# Designing a minibinder against a putative MerP

The target is a putative bacterial MerP.

Target sequence: MKILSILLIFWLGMGEGDKDIQKTEIKTSAVCDHCKERLDKALKEVEGLKYAFLDLKTFNLKVKYDAEIISLDEIRTLVSKIGYDADDVPANPASYDKLDGCCKKGAH

Starting binder sequence: SLMRMMIRMKMLMLLKRIRKIPGLSPAFKERVRAIIKSMDPTLEGARRAIEEIIRLAENEPGREEVVRLARETLREIEEEVRRLEAQQ

Structure prediction before any mutation:
């Protein structure tokens, strides 16, 4: 019965076809309140990104997104272009160089 | 590229908004989906897709809202393309 319940939840998600709301966390190099403000500002207007919240205890960016509009890899790419590592995607070097010193690696 | 990603995301959002307009025929909604999924994610590809969507909407009861959303989406794409190109 537990296995059937898990499969039913999976099946319902697949059966809706056009609704791929996903929640996940992205490990980032963003560590401070200034980083949080920068991420919030840059991600605020991204189509399909419903929610983005930097957890300053874990440095994970909690995201809720519509996978029909934007993929997790695309979100990682956006975080990289803002100047921060995003899981296995390294920060874009030019964007990283433009960060304030307090936002760069080694500031802590 | 970031520009191609942005164009694709905005066109997919247009599709989602059009699908929510009451009274549009299922056949029209399926044609819009096909156009957006097959388009070249460039400014010119988006212009062509939007022109075709507007043309197909001619006989739909929600035509005015489809046209408004499609033109708004194109203006947003054009503005963002100009912004991104100016950063070079």

Every structure and binding outcome here comes from computation, and none has been measured.

1. What does K10H/L12E/M13H do to the starting design, the first template? Predicted binding is greatly reduced. In the template, binder Lys10 forms a salt bridge with target Glu47, while binder Leu12 and Met13 lie against target Ile69, the methionine also reaching Glu47. The candidate cannot be placed reliably. Removing a positive charge and adding a negative one may suit this acidic surface poorly.

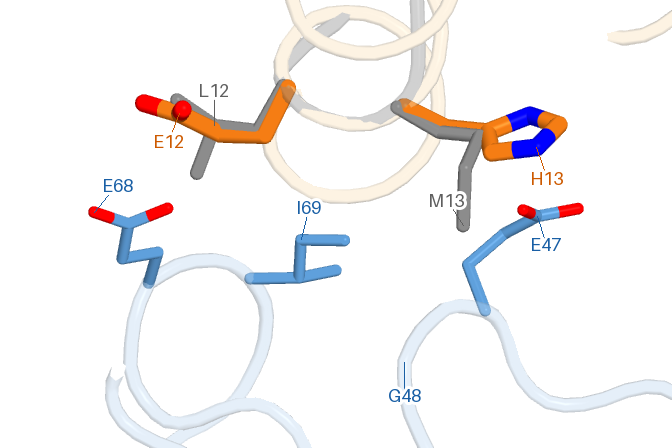
M13H and L12E are overlaid on the template's pose near target Glu47, Glu68 and Ile69, with old side chains gray, new ones orange and target residues blue. Only one of the repeated predictions is pictured each time, with dashes for its possible hydrogen bonds; the text goes by what most predictions agree on, which may be fewer bonds.

2. How does M5Y/R19M fare? By the model, it is much less likely to bind. Binder Met5 rests against target Glu74, whereas binder Arg19, further along helix 1, has no lasting partner. No dependable arrangement emerges for the candidate. A rigid tyrosine ring may fit less easily than flexible methionine, though an effect of R19M cannot be excluded.

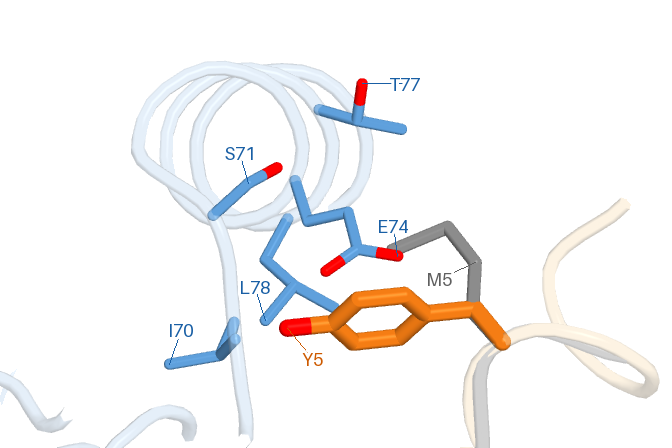
M5Y is overlaid on the template's pose beside target Ile70, Glu74, Thr77 and Leu78.

3. What happens with M9Q/L12K? Predicted binding is improved, and this candidate becomes the template. Binder Met9 touches target Val46, Ile69 and Ile70, and its glutamine replacement keeps only Ile70. Binder Lys12 lies against target Ile69 as the leucine did, and binder Lys16 gains contact with target Glu68. Lysine may suit position 12 by offering a long carbon chain for Ile69 and a positive charge near acidic residues, but neither mutation is tested alone.

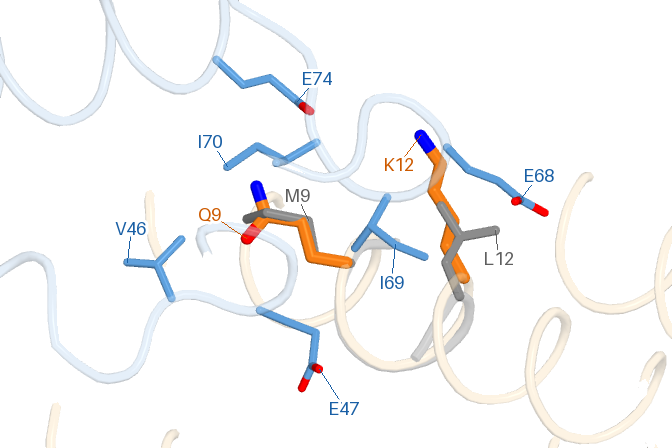
M9Q and L12K are shown with target Val46, Glu47, Glu68, Ile69 and Ile70.

4. How does L2F/M5I/M13R compare with this template? Its predicted binding is sharply reduced. Along the template's helix 1, Leu2 meets target Lys81, Met5 meets target Glu74, Thr77 and Leu78, and Met13 meets target Glu47 and Ile69. The candidate changes side chains at both ends of this strip, and its placement is too uncertain to show which change matters.

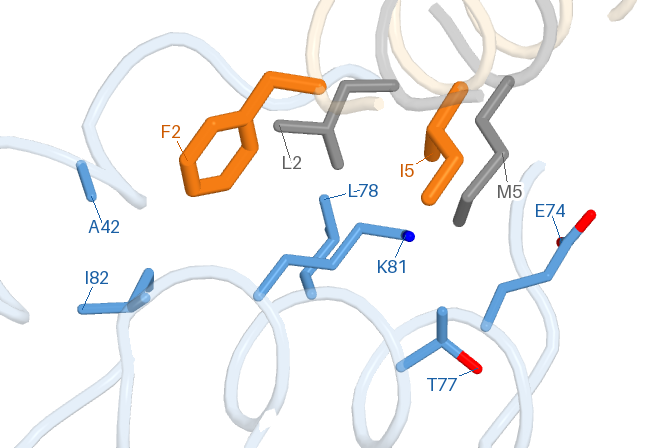
M5I and L2F appear beside target Glu74, Thr77, Leu78 and Lys81.

5. And what of L2F/M5I/K12W? The model finds it far more likely to bind, so it is the new template. Binder Phe2 keeps the contact with target Lys81 and adds Leu78, while binder Ile5 retains the methionine's partners. Binder Trp12 spans target Glu47, Glu68 and Ile69, where lysine met only Ile69. The binder shifts: its Gln9 leaves target Ile70 for Val46 and a hydrogen bond to the Glu47 backbone, its Lys16 replaces Lys10 in the salt bridge to target Glu47, and its Met13 loses target Ile69. Since candidate 4 shares L2F/M5I, the difference between them lies at positions 12 and 13, plausibly in the broad tryptophan ring.

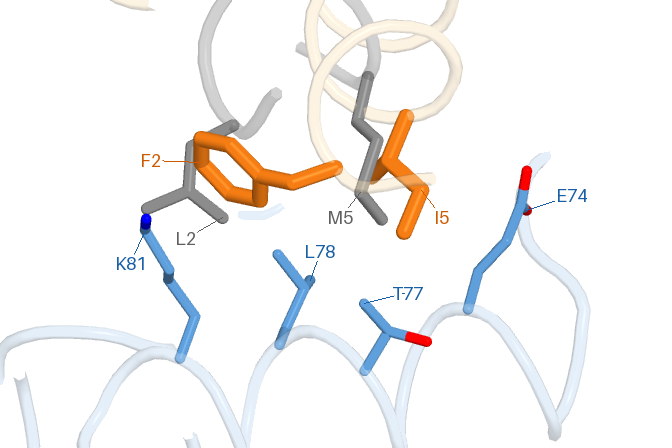
M5I and L2F are drawn with target Glu74, Thr77, Leu78 and Lys81.

6. What follows from Q9F/R33K? A large reduction in predicted binding follows. Template Gln9 hydrogen-bonds to the backbone of target Glu47. From helix 2, binder Arg33 bonds to the backbone of target Asp18 and pairs with target Glu68. The candidate has no trustworthy placement, but phenylalanine cannot supply the glutamine's hydrogen bond, and lysine lacks arginine's broad hydrogen-bonding head. Either could matter.

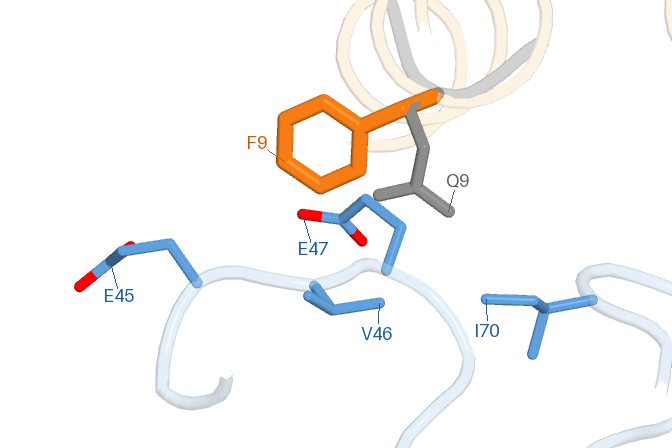
Q9F is superimposed on the template's pose near target Val46, Glu47 and Ile70.

7. Does I5K/K37Q change the prediction? Yes, the design is expected to be much less likely to bind. Binder Ile5 sits against target Glu74, Thr77 and Leu78, but lysine there holds no consistent contact. The binder adopts a different pose, in which its residue 37 trades a salt bridge with target Glu68 for contact with Val46 and hydrogen bonds to the backbone of Glu45 and Glu47. These new bonds apparently do not make up for the lost packing and charge pairing.

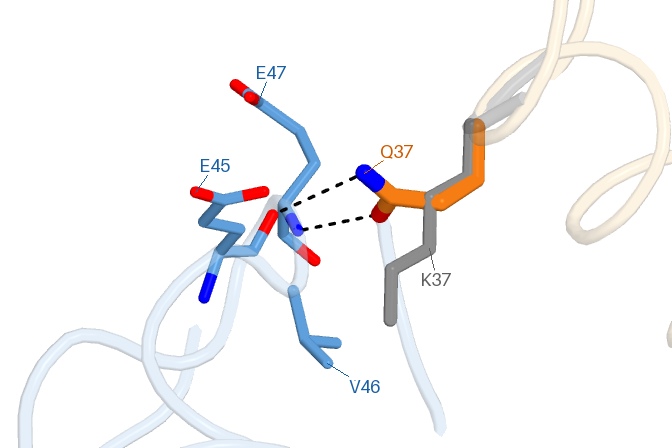
K37Q is shown near target Glu45, Val46 and Glu47, with the old binder laid onto the new pose.

8. Where does Q9R/W12F leave the design? It leaves predicted binding strongly reduced. Binder Gln9 and Trp12 both touch target Glu47 in the template, and where their replacements sit is unresolved. Arginine is longer than glutamine and may miss the backbone hydrogen bond, while phenylalanine offers less surface than tryptophan. Added positive charge does not appear sufficient here, despite the acidic surroundings.

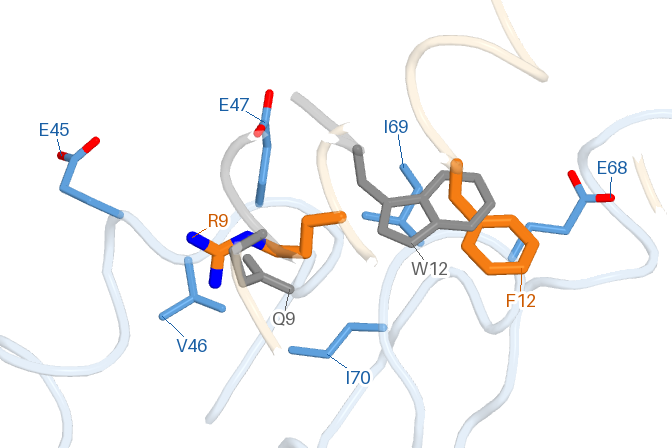
Q9R and W12F appear with target Val46, Glu47, Glu68 and Ile69.

9. What is the effect of I5V/Q9I? Binding becomes far less likely, by the model. Binder Val5 keeps the isoleucine's target partners, Glu74, Thr77 and Leu78. Binder Ile9 touches target Val46 and Leu78 but gives up Glu47 and its backbone hydrogen bond. Binder Arg33 also loses its bond to the target's Asp18 backbone, and binder Lys37 its close packing against target Glu68. This suggests that position 9 benefits from a polar tip, although the smaller valine may contribute.

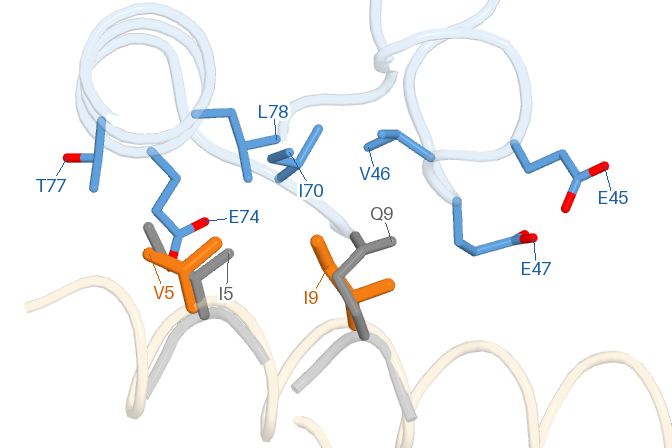
Q9I and I5V are shown among target Val46, Glu47, Glu74, Thr77 and Leu78.

10. How does the model judge W12Y/R33N? Predicted binding is reduced by a wide margin. Binder Tyr12 still meets target Glu47 and Ile69, but not Glu68. The short Asn33 keeps none of the binder arginine's links to target Asp18 and Glu68, and binder Lys37 no longer nestles against Glu68. Loosening the hold on that glutamate from both helices is a plausible cause.

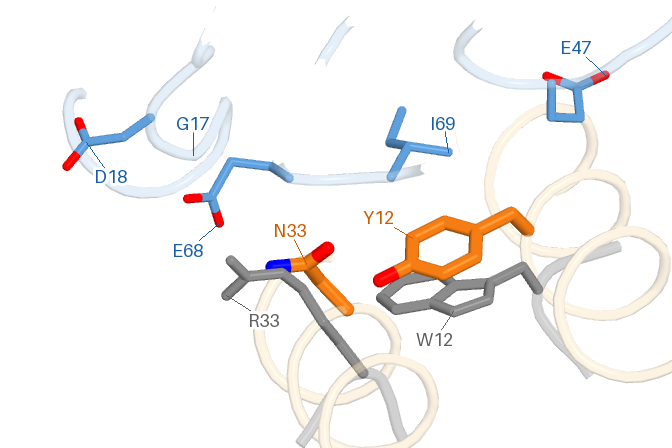
W12Y and R33N are drawn with target Asp18, Glu47, Glu68 and Ile69.

11. What about W12Y/Q87Y? This candidate is predicted to be much less likely to bind. Template Trp12 covers target Glu47, Glu68 and Ile69, while Gln87, on binder helix 4, makes no regular contact. The candidate's position is uncertain. Suspicion falls on W12Y, which it shares with candidate 10, though each pairs it with another mutation.

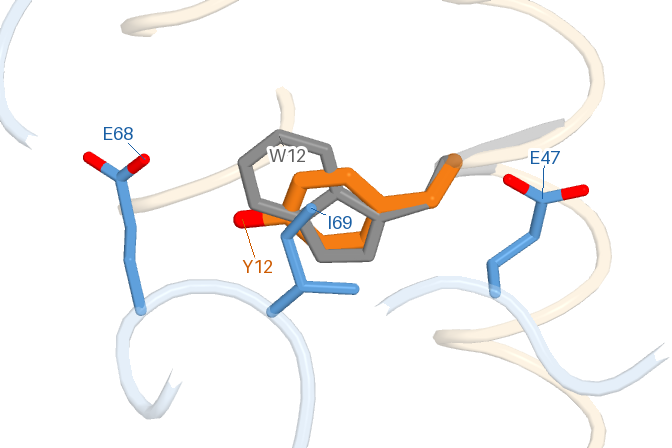
W12Y is overlaid on the template's pose beside target Glu47, Glu68 and Ile69.

12. What comes of Q9M/Q87W? Modelled binding is greatly reduced. Of the two binder residues replaced, only Gln9 steadily engages the target, at Val46 and Glu47, and the new contacts cannot be read reliably. Methionine restores the starting residue and is close to glutamine in size, but its side chain cannot donate a hydrogen bond, which again points toward a role for the amide.

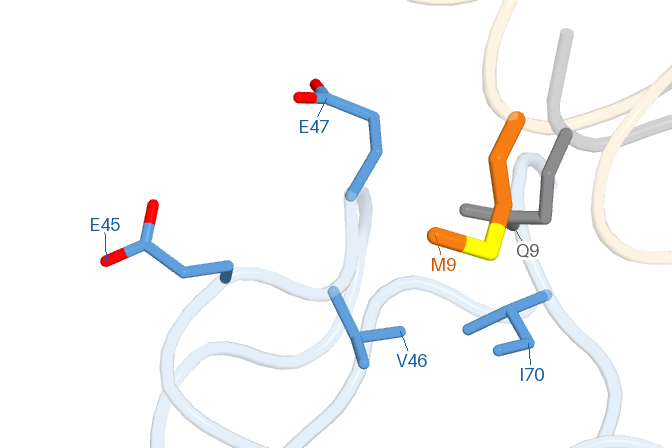
Q9M is shown with target Glu45, Val46, Glu47 and Ile70.

13. How does I5V/R8S/W12F turn out? By the model, it is far less likely to bind than the template. Binder Arg8 forms a salt bridge with target Glu74 and hydrogen bonds to the backbone of target Glu68 and Ile69, between the patches covered by binder Ile5 and Trp12. Every replacement is smaller, and serine also removes the charge. No convincing complex results, perhaps because helix 1 no longer fills the surface.

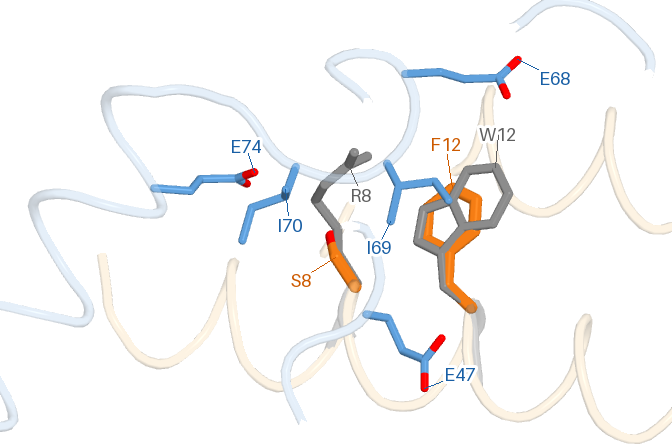
W12F and R8S are superimposed on the template's pose near target Glu47, Glu68, Ile69 and Glu74.

14. What does I5V/R33E/Q87F bring? It brings a steep reduction in predicted binding. Template Ile5 lies against the target helix bearing Leu78, template Arg33 engages target Asp18 and Glu68, and template Gln87 has no stable partner. Glutamate at position 33 would probably be repelled by those acidic residues, but without a reliable structure its share cannot be separated from the others.

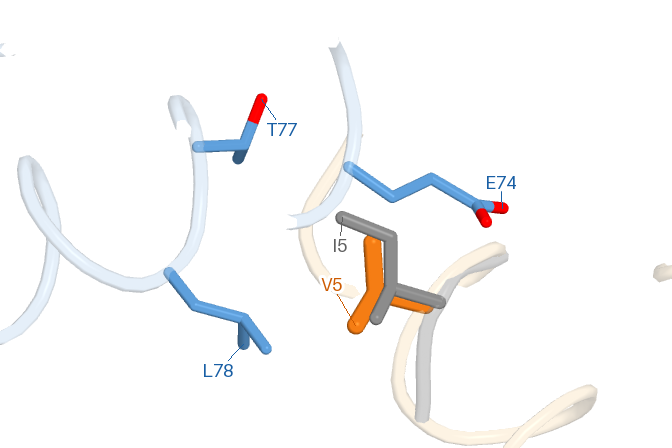
I5V is overlaid on the template's pose next to target Glu74, Thr77 and Leu78.

15. Does R8L/M13L/K37V make a difference? It does: expected binding is heavily reduced. In the template, binder Arg8 and Lys37 pair with target Glu74 and Glu68 respectively, and binder Met13 touches target Glu47. The model cannot settle on a placement for the candidate. Leucine and valine cannot form salt bridges, so hydrocarbon seems a poor substitute opposite these glutamates.

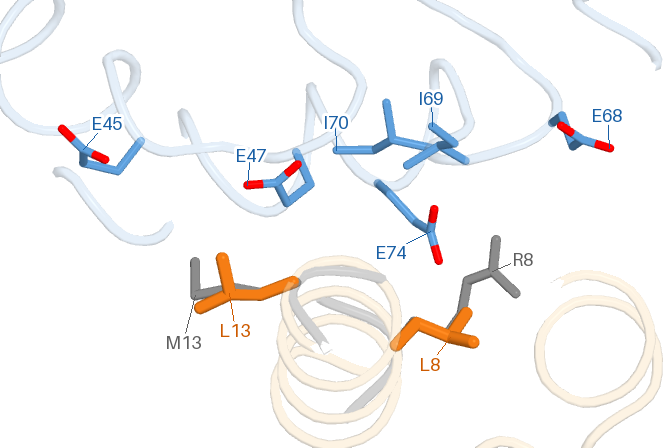
R8L and M13L are set on the template's pose with target Glu47, Glu68, Ile69 and Glu74.

16. How does the design respond to I5M/W12F/D40E? It becomes much less likely to bind, according to the model. Binder Ile5 and Trp12 cover the target patches around Leu78 and Ile69, while binder Asp40 lies in a loop without a consistent partner. The new contacts are unresolved. Every candidate replacing Trp12 with a smaller ring has fared poorly, which implicates ring size without proving it.

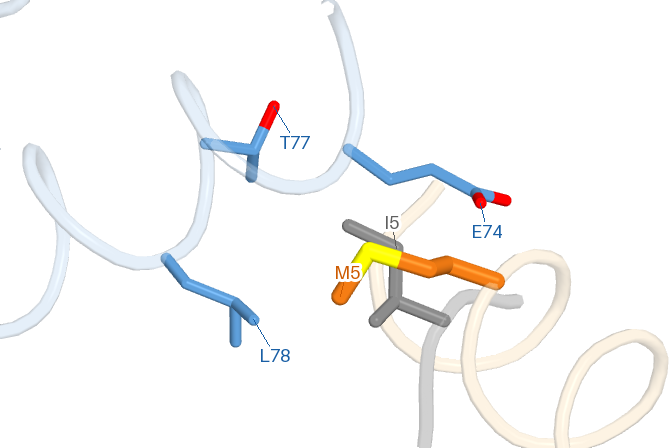
I5M appears with target Glu74, Thr77 and Leu78.

17. What results from R8H/K16G/R33E? Predicted binding is severely reduced. Binder Arg8, Lys16 and Arg33 form salt bridges with target Glu74, Glu47 and Glu68 respectively, and the candidate yields no credible arrangement. Histidine is mostly neutral, glycine has no side chain and tends to destabilize helices, and glutamate reverses the charge. Lost electrostatic attraction is a likely explanation.

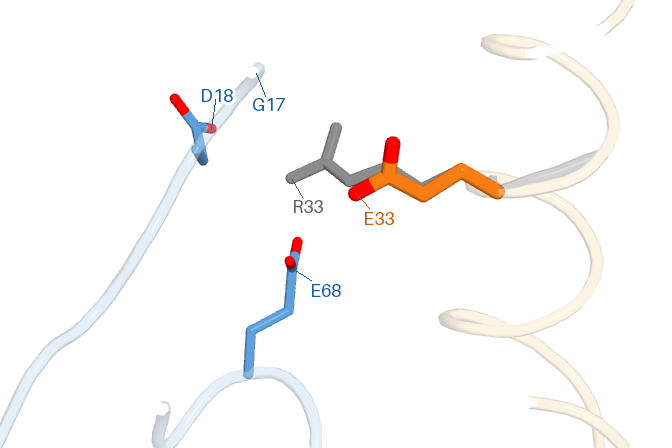
R33E is overlaid on the template's pose near target Gly17, Asp18 and Glu68.

18. How does M13R/D40E fare? Predicted binding is improved, and the candidate becomes the template. Binder Arg13 lies against target Glu47 as methionine did, binder residue 40 still has no lasting contact, and binder Arg33 loses its hydrogen bond to the target's Asp18 backbone. The contacts do not explain the gain. Positive charge near Glu47 may help, but both mutations also occur in poorer candidates, M13R in 4 and D40E in 16, so neither guarantees a benefit.

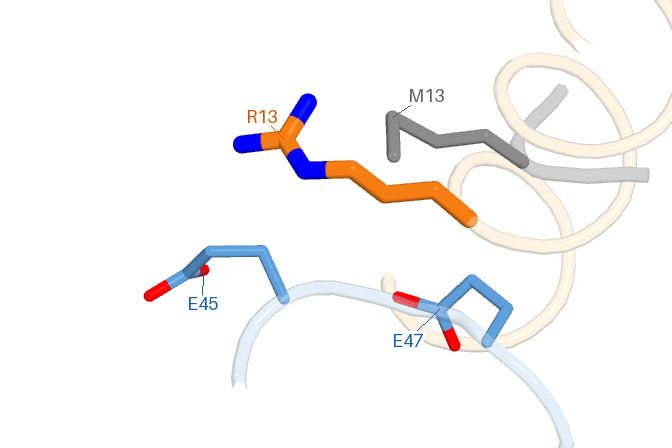
M13R is shown beside target Glu45 and Glu47.

Candidate 18 is the best design overall. It carries L2F/M5I/M9Q/L12W/M13R/D40E relative to the start, its predicted binding is greatly improved, and its interface is modelled with confidence.

Final binder sequence: SFMRIMIRQKMWRLLKRIRKIPGLSPAFKERVRAIIKSMEPTLEGARRAIEEIIRLAENEPGREEVVRLARETLREIEEEVRRLEAQQ

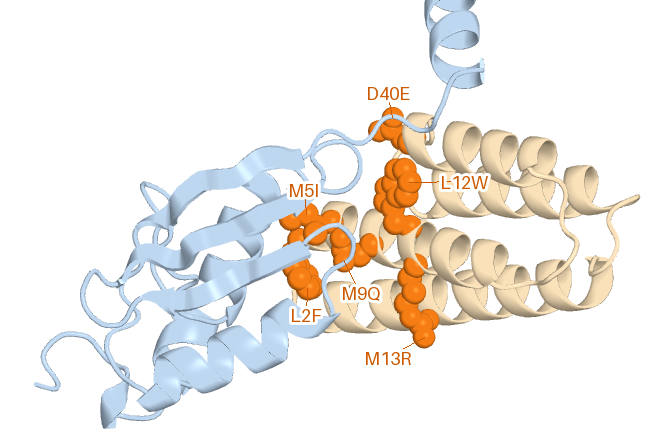
The whole final complex is shown with the target pale blue, the binder pale orange and side chains that differ from the start as orange spheres.

What, then, does this target want from a binder? The predictions favor a helix with well-fitted hydrophobic side chains, bordered by positive charge. On binder helix 1, that means aromatic Phe2 against target Leu78 and Lys81, branched Ile5 against target Glu74, Thr77 and Leu78, and the large Trp12 ring across target Glu47, Glu68 and Ile69. Between them, binder Gln9 offers an amide to the target's Glu47 backbone.

Long basic side chains are favored opposite the acidic residues: binder Arg8 for target Glu74 and the Ile69 backbone, Arg13 and Lys16 for target Glu47, and, from helix 2, Arg33 for target Asp18 and Glu68 and Lys37 for target Glu68. The predictions argue against smaller rings at binder position 12, replacing Ile5 or Gln9, and removing or reversing those positive charges. Because every candidate combines mutations, these preferences are better supported as a set than one position at a time.